Variants of a minibinder against stringent starvation protein B

The binder covers a largely hydrophobic surface of bacterial stringent starvation protein B, formed by two strands and the helical turns and loops beside them.

Target sequence: MVNDVIQSVEFKNLMSKQVKDMIVFLLERNSEFAITVNVNGATFDPALPSAIEKKLAKFSLFVLSNYTYTTIKIEDDFISFEAGFGSENFGSTVTIPLESVFQIVIDESILLINPVATVEKFNTSSKASLHKSINVFKNNPNNKKFQ

Starting binder, 64 residues: MRVIARSYREALEEMRRLAERGIEAEVVISPDGRLPDLSLLRPLTVIFPNRRGQPYIFTLYVPR

In silico complex, binder last:
């Protein structure tokens, strides 16, 4: 009965909006925060080296402070930020669908809990393919050469 | 490397300092400052950036 609610698309959309609204509230006040993330929903571009990937637990706490905080982008359906994994040789963009944000935290205070982040069908890498497709459309279709 | 902190706030401060030095560690929250049996604690993976946004990965052991 409760599981029917948290597995519904309507509840996913409701919680995603609340996650966005809370993050916008914090950003407007220049308040740093942390998020616990279902990593199965997250996308790393470029992809993480396997040595780093295996260190990440399914639910991991990302502390969004310092330079990383200044790079936060919040959209209707995701949060993204820049992080360099390893010794500066990877400028990775981390993209997290809002439904994959489990908790929003300041110090030990949990400001928001999103149970949708525990629902496996909403937390898969298939949404990463959609984000890559969107990025391709933003690029000029005839500008394919730079590597 | 293993570091004992007496609270969540102290653990965050230790991770911040270690990240600035480029050091990854296990951090154990123990209010009395003693190292408990880690099997009695819950591990949490924490990604903590230094000032330049370079993230370092910690294992934080919290009471269950």
């Amino acid at each position: 009965m409760v599981n029917d609610v948290i597995q519904s698309v309507e509840f996913k959309n409701l919680m995603s909006k609340q996650v966005k609204d809370m993050i916008v509230f914090l950003l407007e006040r220049n308040s740093e925060f942390a998020i616990t993330v279902n990593v199965n929903g997250a996308t790393f571009d470029p992809a993480l080296p396997s040595a780093i990937e295996k260190k990440l637990a399914k639910f991991s706490l990302f502390v969004l402070s310092n330079y990383t905080y200044t790079t936060i982008k919040i959209e209707d359906d995701f949060i993204s930020f820049e992080a360099g994994f390893g010794s500066e040789n990877f400028g990775s963009t981390v993209t997290i669908p809002l439904e994959s944000v489990f908790q929003i935290v300041i110090d030990e205070s949990i400001l928001l809990i999103n149970p949708v982040a525990t629902v496996e069908k909403f937390n898969t890498s298939s949404k990463a393919s959609l984000h890559k497709s969107i990025n391709v459309f933003k690029n000029n279709p005839n500008n394919k050469k730079f590597q | 490397m293993r570091v004992i902190a007496r609270s969540y706030r102290e653990a965050l401060e230790e991770m911040r300092r270690l990240a600035e030095r480029g050091i990854e560690a296990e951090v154990v929250i123990s209010p009395d400052g003693r190292l408990p049996d880690l099997s009695l604690l819950r591990p949490l993976t924490v990604i903590f950036p230094n000032r330049r946004g370079q993230p370092y990965i910690f294992t934080l052991y919290v009471p269950r």

All structures and binding outcomes described here come from prediction rather than measurement.

In the starting model, binder strand 3 pairs with the backbone of target Leu61 and Val63, while strand 4 rests against target Ala83, Gly84, Phe85 and Lys55. Each mutant is made from, and compared with, the best binder so far, called the parent. Mutations come in groups, so explanations for individual positions are inferences.

(1) T45N/R51L/R52K replaces binder Thr45, which contacts target Ser60 and pairs with Leu61, and two loop arginines that graze target Tyr67. When introduced into this binder, the set is predicted to impair binding severely. No reliable complex emerges. Asparagine favors strands less than threonine does and may loosen the pairing.

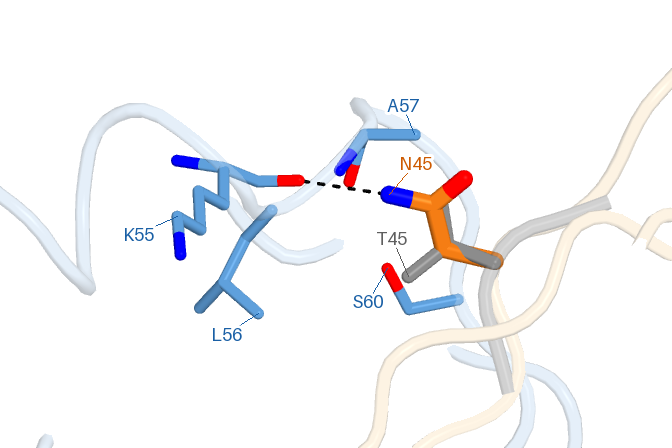
T45N beside target Leu56, Ala57 and Ser60, with the old side chain gray, the new one orange and target residues blue. Only one of the repeated predictions is pictured each time, with dashes for its possible hydrogen bonds; the text counts only contacts that most of the models share.

(2) E24Q/I47V/F48L alters Glu24, salt-bridged to target Lys55, Ile47, against target Leu56 and Phe62, and Phe48, against target Val63. Predicted binding worsens sharply. The binder cannot be placed with confidence, perhaps because two central side chains shrink as a charge pair is lost.

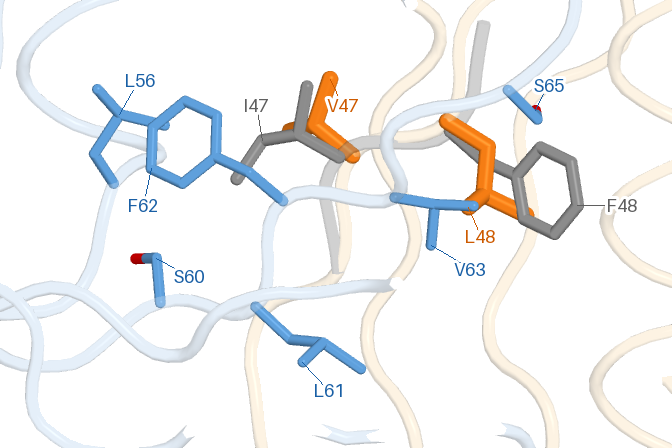
I47V and F48L overlaid on the parent's pose, near target Leu56, Phe62 and Val63.

(3) V46L/R52N/Q54N changes Val46, which rests on target Leu61, and two residues that brush target Tyr67, Gly84 and Gly86. The computed annotation is strongly affinity-reducing. The binding mode is unresolved. Leucine lacks valine's strand-favoring beta branch and may fit strand 3 less well.

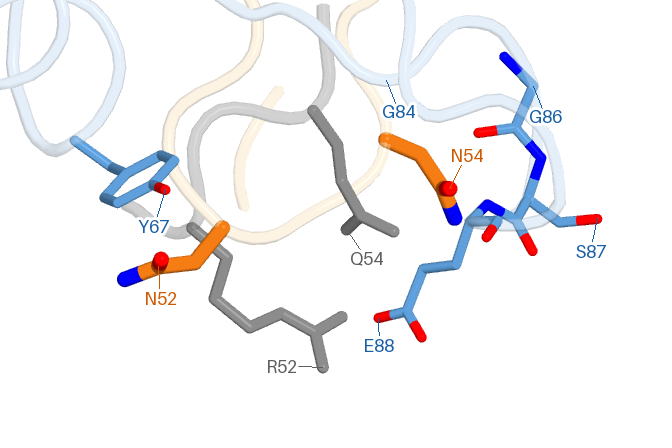
Q54N and R52N overlaid on the parent's pose, near target Tyr67, Gly84 and Gly86.

(4) Y8Q/L44Y/F48S replaces side chains lying against target Glu108, Leu61 and Val63, respectively. These mutations greatly impair modelled binding, and no dependable pose results. Serine at binder position 48 probably leaves the hydrophobic target Val63 poorly covered, although either other change could contribute.

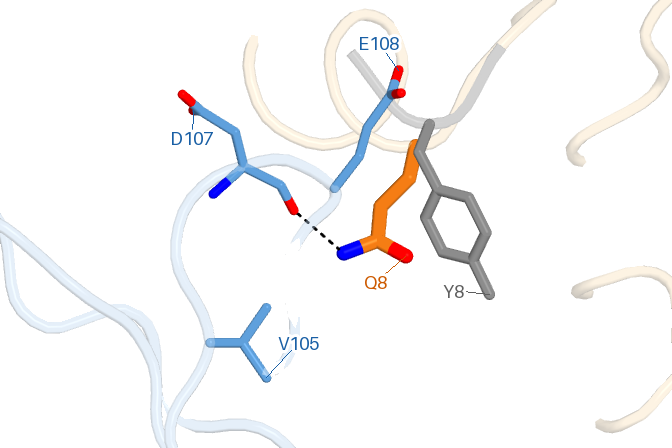
Y8Q beside target Val105, Asp107 and Glu108.

(5) R9V/E20M/G53D involves Arg9, without a steady partner, Glu20, which grazes target Asn66, and Gly53, which lightly touches the target around Tyr67, Thr68 and Gly84. Binding is predicted to worsen greatly. No convincing complex is found, and one possibility is that aspartate crowds a space that suits glycine.

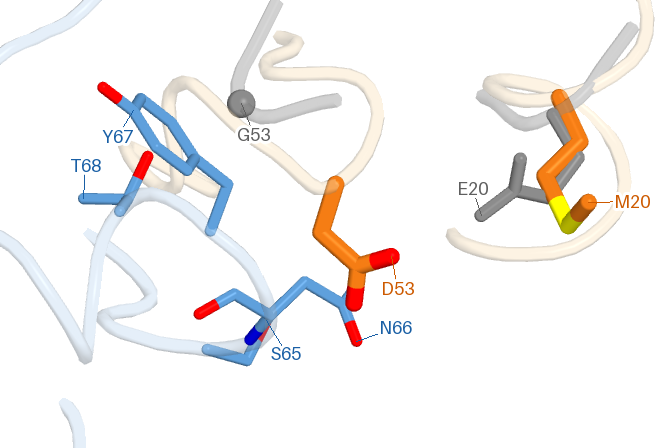
G53D and E20M overlaid on the parent's pose, near target Asn66, Tyr67 and Thr68.

(6) L12M/T45V/I47V changes Leu12 in helix 1, marginally touching target Asp107, Thr45, on target Ser60, and Ile47, on target Leu56 and Phe62. The set is predicted to be affinity-enhancing, and this mutant becomes the parent. Val45 now reaches target Leu56 and Ala57 as well as Ser60, while Val47 keeps target Phe62 but gives up Leu56. Backbone pairing persists, and Met12 skims target Val63. Exchanging the threonine hydroxyl for a methyl plausibly suits this nonpolar corner.

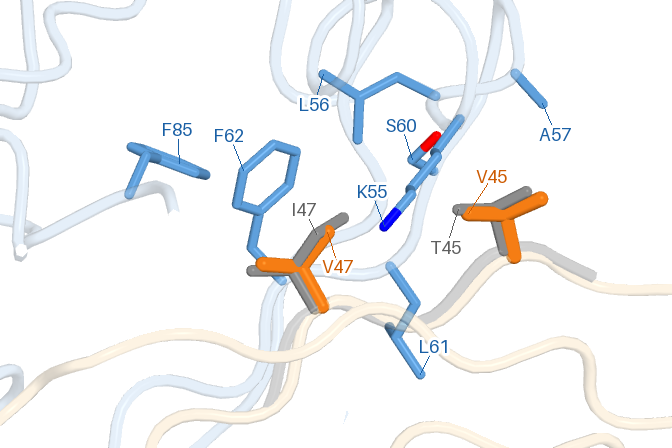
I47V and T45V beside target Leu56, Ala57, Ser60 and Phe62.

(7) Y8G/E20S/V47L removes the Tyr8 ring from target Asp107 and Glu108, shortens Glu20 near target Asn66, and enlarges Val47 on target Phe62. In this parent, the mutations are expected to impair binding severely. The pose becomes uncertain. Glycine may destabilize binder helix 1, and leucine may suit the paired strand less than valine or isoleucine.

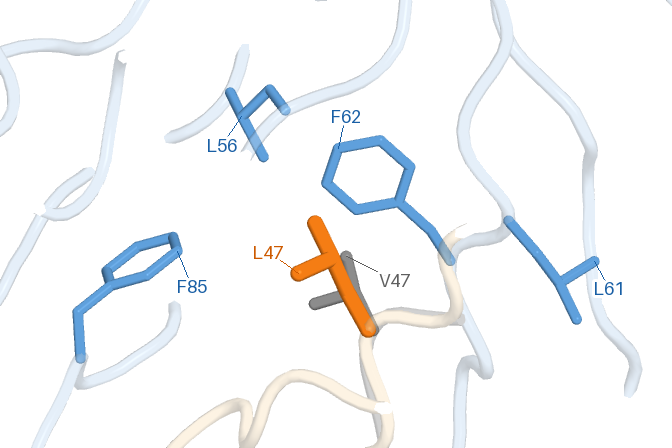
V47L beside target Leu56, Phe62 and Phe85.

(8) E20D/F48I/R52L changes Phe48, on target Val63, and two residues that skirt target Asn66 and Tyr67. Computed binding worsens greatly. Ile48 still meets target Val63, Asp20 loses only a faint contact, and binder Ile57 gains target Leu56, so the contacts do not explain the loss.

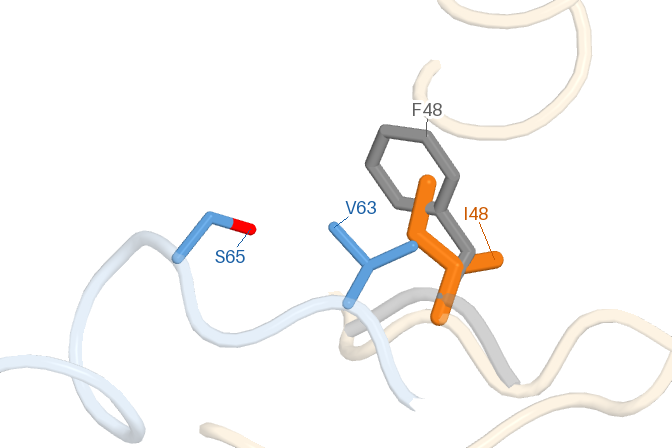
F48I beside target Val63 and Ser65.

(9) Y8F/E24H/V45I affects Tyr8, on target Asp107 and Glu108, Glu24, paired with target Lys55, and Val45, among target Leu56, Ala57 and Ser60. The predicted effect is strongly affinity-reducing. No trustworthy pose is obtained. The extra carbon of isoleucine may overfill the space that valine occupies.

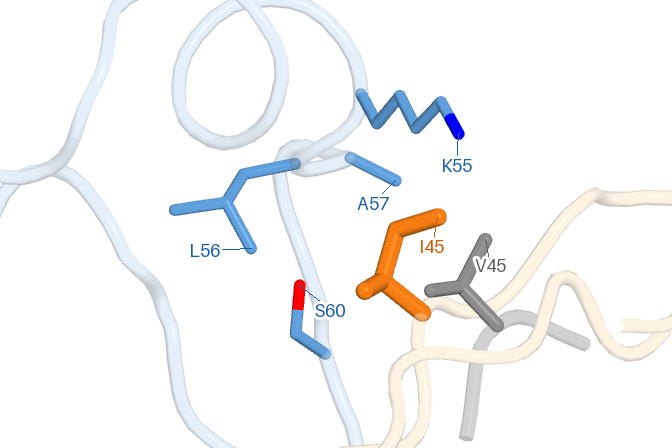
V45I beside target Leu56, Ala57 and Ser60.

(10) R16Q/L35R/P55A replaces two residues without steady target contacts and Pro55, which lies on target Ala83, Gly84 and Phe85. When introduced together, the mutations greatly improve predicted binding and are carried forward. Ala55 retains target Phe85 and forms backbone hydrogen bonds with Gly84 and Gly86. Binder Tyr56 gains target Gly86 and Ser87, and binder Ile57 gains target Leu56. Gln16 only grazes target Asn66, and Arg35 has no steady partner. Proline lacks an amide hydrogen, so its replacement probably lets strand 4 pair with the target.

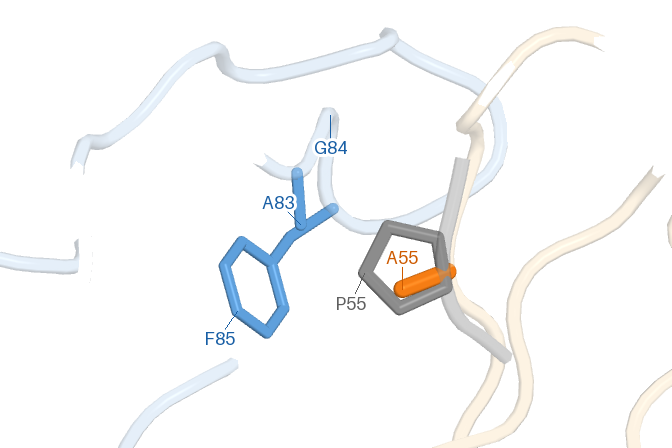
P55A beside target Ala83, Gly84 and Phe85.

(11) E24K/N50T/A55H reverses the charge facing target Lys55, alters Asn50 near target Asn66, and enlarges Ala55 on target Phe85. Predicted binding holds, and the parent is retained. His55 keeps the backbone pairing, hydrogen-bonds to target Thr68 and adds packing there and on Ala83. Binder Arg51 and Gln54 gain hydrogen bonds to the target backbone, while binder Pro49 leaves target Thr68. The gains may offset repulsion between Lys24 and target Lys55.

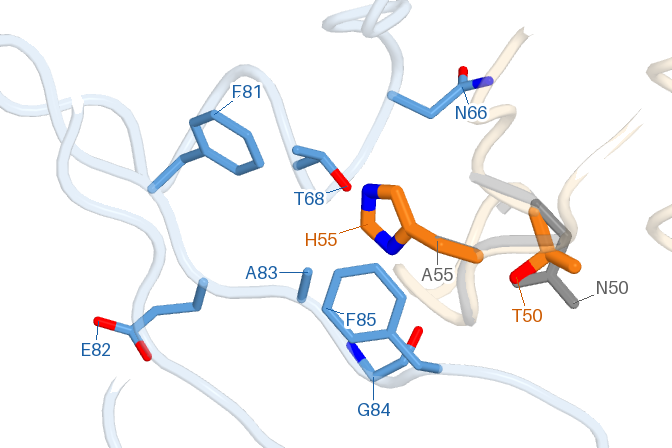
A55H and N50T beside target Asn66, Thr68, Ala83 and Phe85.

(12) F48I/Q54R/I57K changes Phe48, on target Val63, Gln54, now on target Asn89, and Ile57, on target Lys55 and Leu56. The computed annotation is strongly affinity-reducing. The binder finds no well-defined placement. Lys57 would bring positive charge beside target Lys55, and isoleucine at position 48 also accompanies the loss in mutant 8.

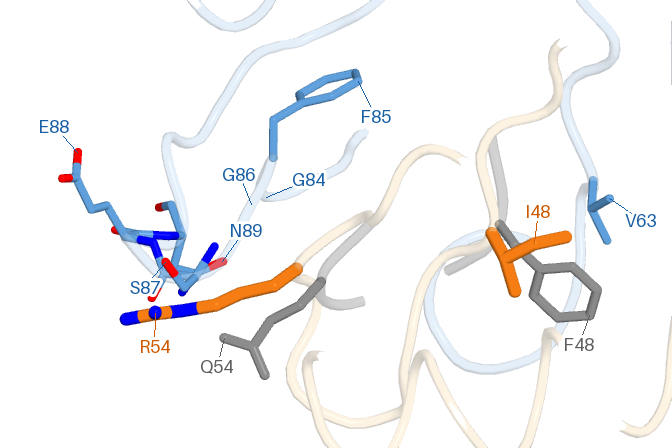
Q54R and F48I overlaid on the parent's pose, near target Val63, Gly86 and Asn89.

(13) E24D/F48R/G53V alters Glu24, bridged to target Lys55, Phe48, on target Val63, and Gly53, now backbone-bonded to target Gly84. The mutations severely impair modelled binding. The salt bridge and backbone bond survive, and Val53 meets target Tyr67, but Arg48 scarcely reaches target Val63. Binder Ala55 and Tyr8 lose target Phe85 and Asp107, respectively. Poorer hydrophobic packing is a likely cause.

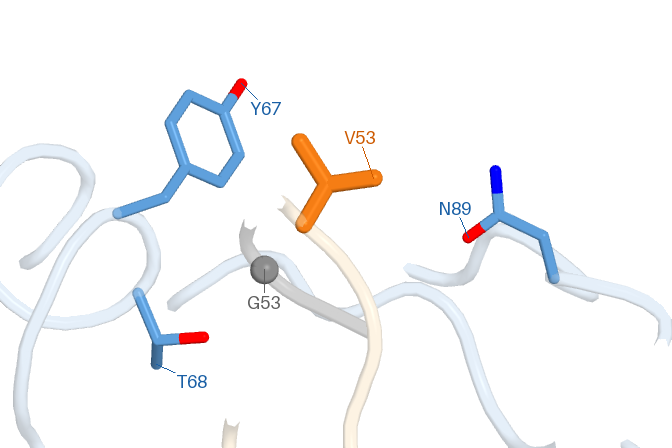
G53V beside target Tyr67, Thr68 and Asn89.

(14) N50H/G53Q/Y56N replaces Asn50, near target Asn66, Gly53, bonded to target Gly84, and Tyr56, on target Gly86 and Ser87. Predicted binding worsens sharply. The binder shifts, with His50 hydrogen-bonding to target Ser65 and Asn56 to target Gly84 and Gly86. Binder positions 53 and 55 lose their backbone bonds to target Gly84, which pairs with binder Pro49 instead. The new contacts apparently cannot compensate for disturbing strand 4.

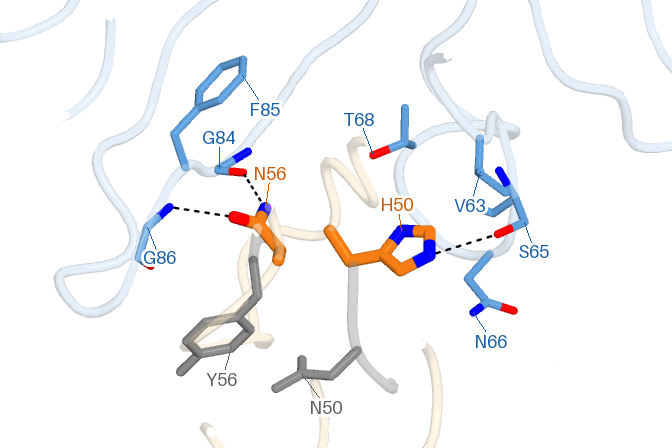
N50H and Y56N near target Ser65, Asn66, Gly84 and Gly86, with the parent overlaid on the mutant's pose.

(15) Q16R/R35L/F48M restores the starting residues in place of Gln16, which grazes target Asn66, and Arg35, which lacks a steady partner, and replaces Phe48 on target Val63. The set is predicted to be affinity-enhancing, and this mutant becomes the parent. Met48 stays on target Val63, and Arg16 lightly touches target Val63 and Ser65. Flexible, unbranched methionine may fit more closely, although the reversions could also contribute.

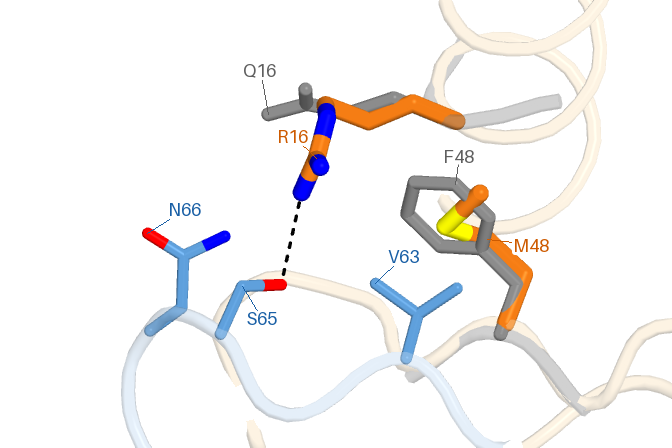
F48M and Q16R beside target Val63, Ser65 and Asn66.

(16) L44K/V45E/R51G changes Leu44, on target Leu61, Val45, among target Leu56, Ala57 and Ser60, and Arg51, near target Asn66 and Tyr67. When introduced into this parent, the set greatly impairs predicted binding. Lys44 makes no lasting contact, and Glu45 keeps its backbone bond but packs only against target Ala57. Charged side chains appear poorly suited to this hydrophobic stretch.

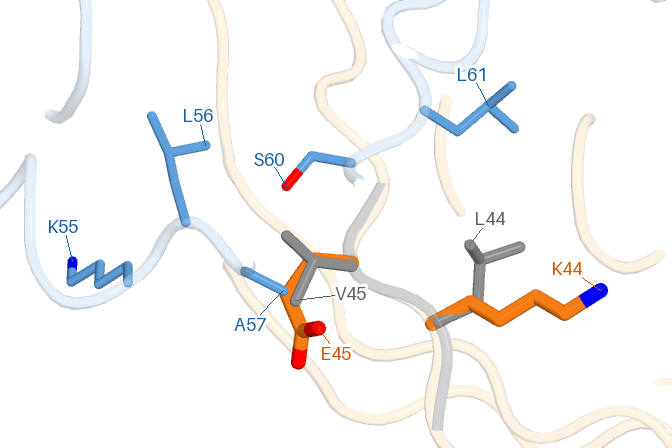
V45E and L44K beside target Leu56, Ala57, Ser60 and Leu61.

(17) E24I/R52L/A55T replaces Glu24, bridged to target Lys55, Arg52, which brushes target Tyr67, and Ala55, on target Phe85. Computed binding worsens. Thr55 preserves the packing and backbone bonds of alanine, but the salt bridge disappears and binder Val45 loses target Leu56. These losses may matter because, unlike in mutant 11, no new contacts balance them.

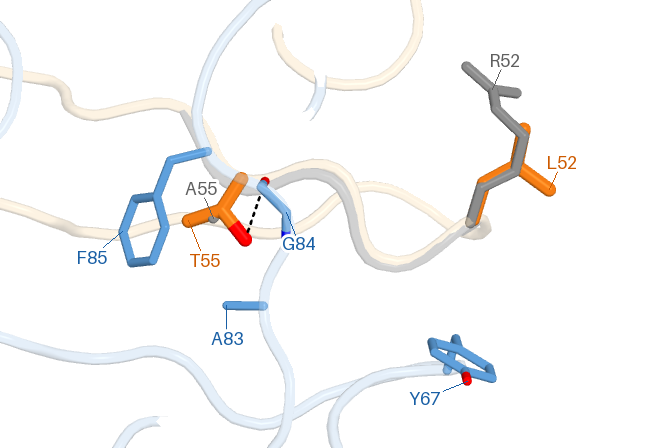
A55T and R52L beside target Tyr67, Gly84 and Phe85.

The best design overall is mutant 15, which carries L12M/T45V/I47V/F48M/P55A relative to the start. It is predicted to bind far better than the starting binder, and its interface is modelled with confidence.

Final sequence: MRVIARSYREAMEEMRRLAERGIEAEVVISPDGRLPDLSLLRPLVVVMPNRRGQAYIFTLYVPR

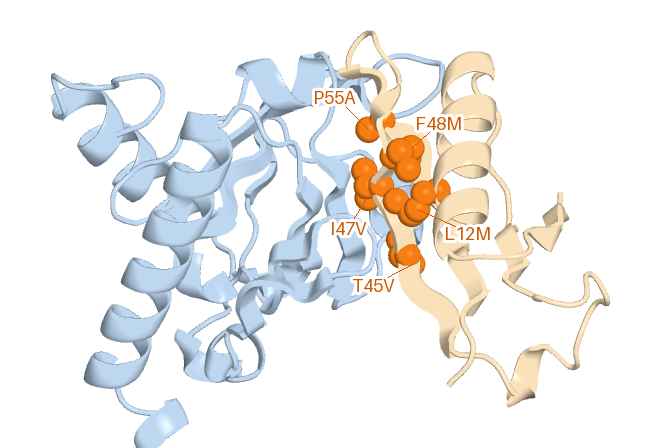
The final complex, with the target pale blue, the binder pale orange and side chains that differ from the start as orange spheres.

The predictions favor a binder that pairs its backbone with two target segments: through positions 45 and 47 with target Leu61 and Val63, and through positions 53 and 55 with target Gly84 and Gly86. Along binder strand 3 they favor hydrophobic side chains of closely matched size, with Leu44 and Val46 on target Leu61, Val45 on target Leu56 and Ala57, Val47 on target Phe62, and Met48 and Pro49 on target Val63. Phenylalanine also serves at position 48, whereas leucine, isoleucine, serine and arginine there occur only in mutants predicted to be much weaker.

Along binder strand 4, the models favor glycine at 53 and a residue with a free backbone amide at 55, where alanine serves and histidine appears tolerated. They also retain Tyr56 over target Gly86 and Ser87, and Ile57 against target Lys55 and Leu56. At the periphery, binder Tyr8 covers target Glu108, and binder Glu24 forms a salt bridge with target Lys55 that seems dispensable when other contacts are gained.

Although no mutation is tested alone, the predictions argue against proline at binder position 55, a side chain at 53, charge at 44, 45, 48 or 57, and replacement of Tyr8. Even conservative enlargement of the valines at 45 to 47, to isoleucine at the first or leucine at the other two, accompanies large predicted losses.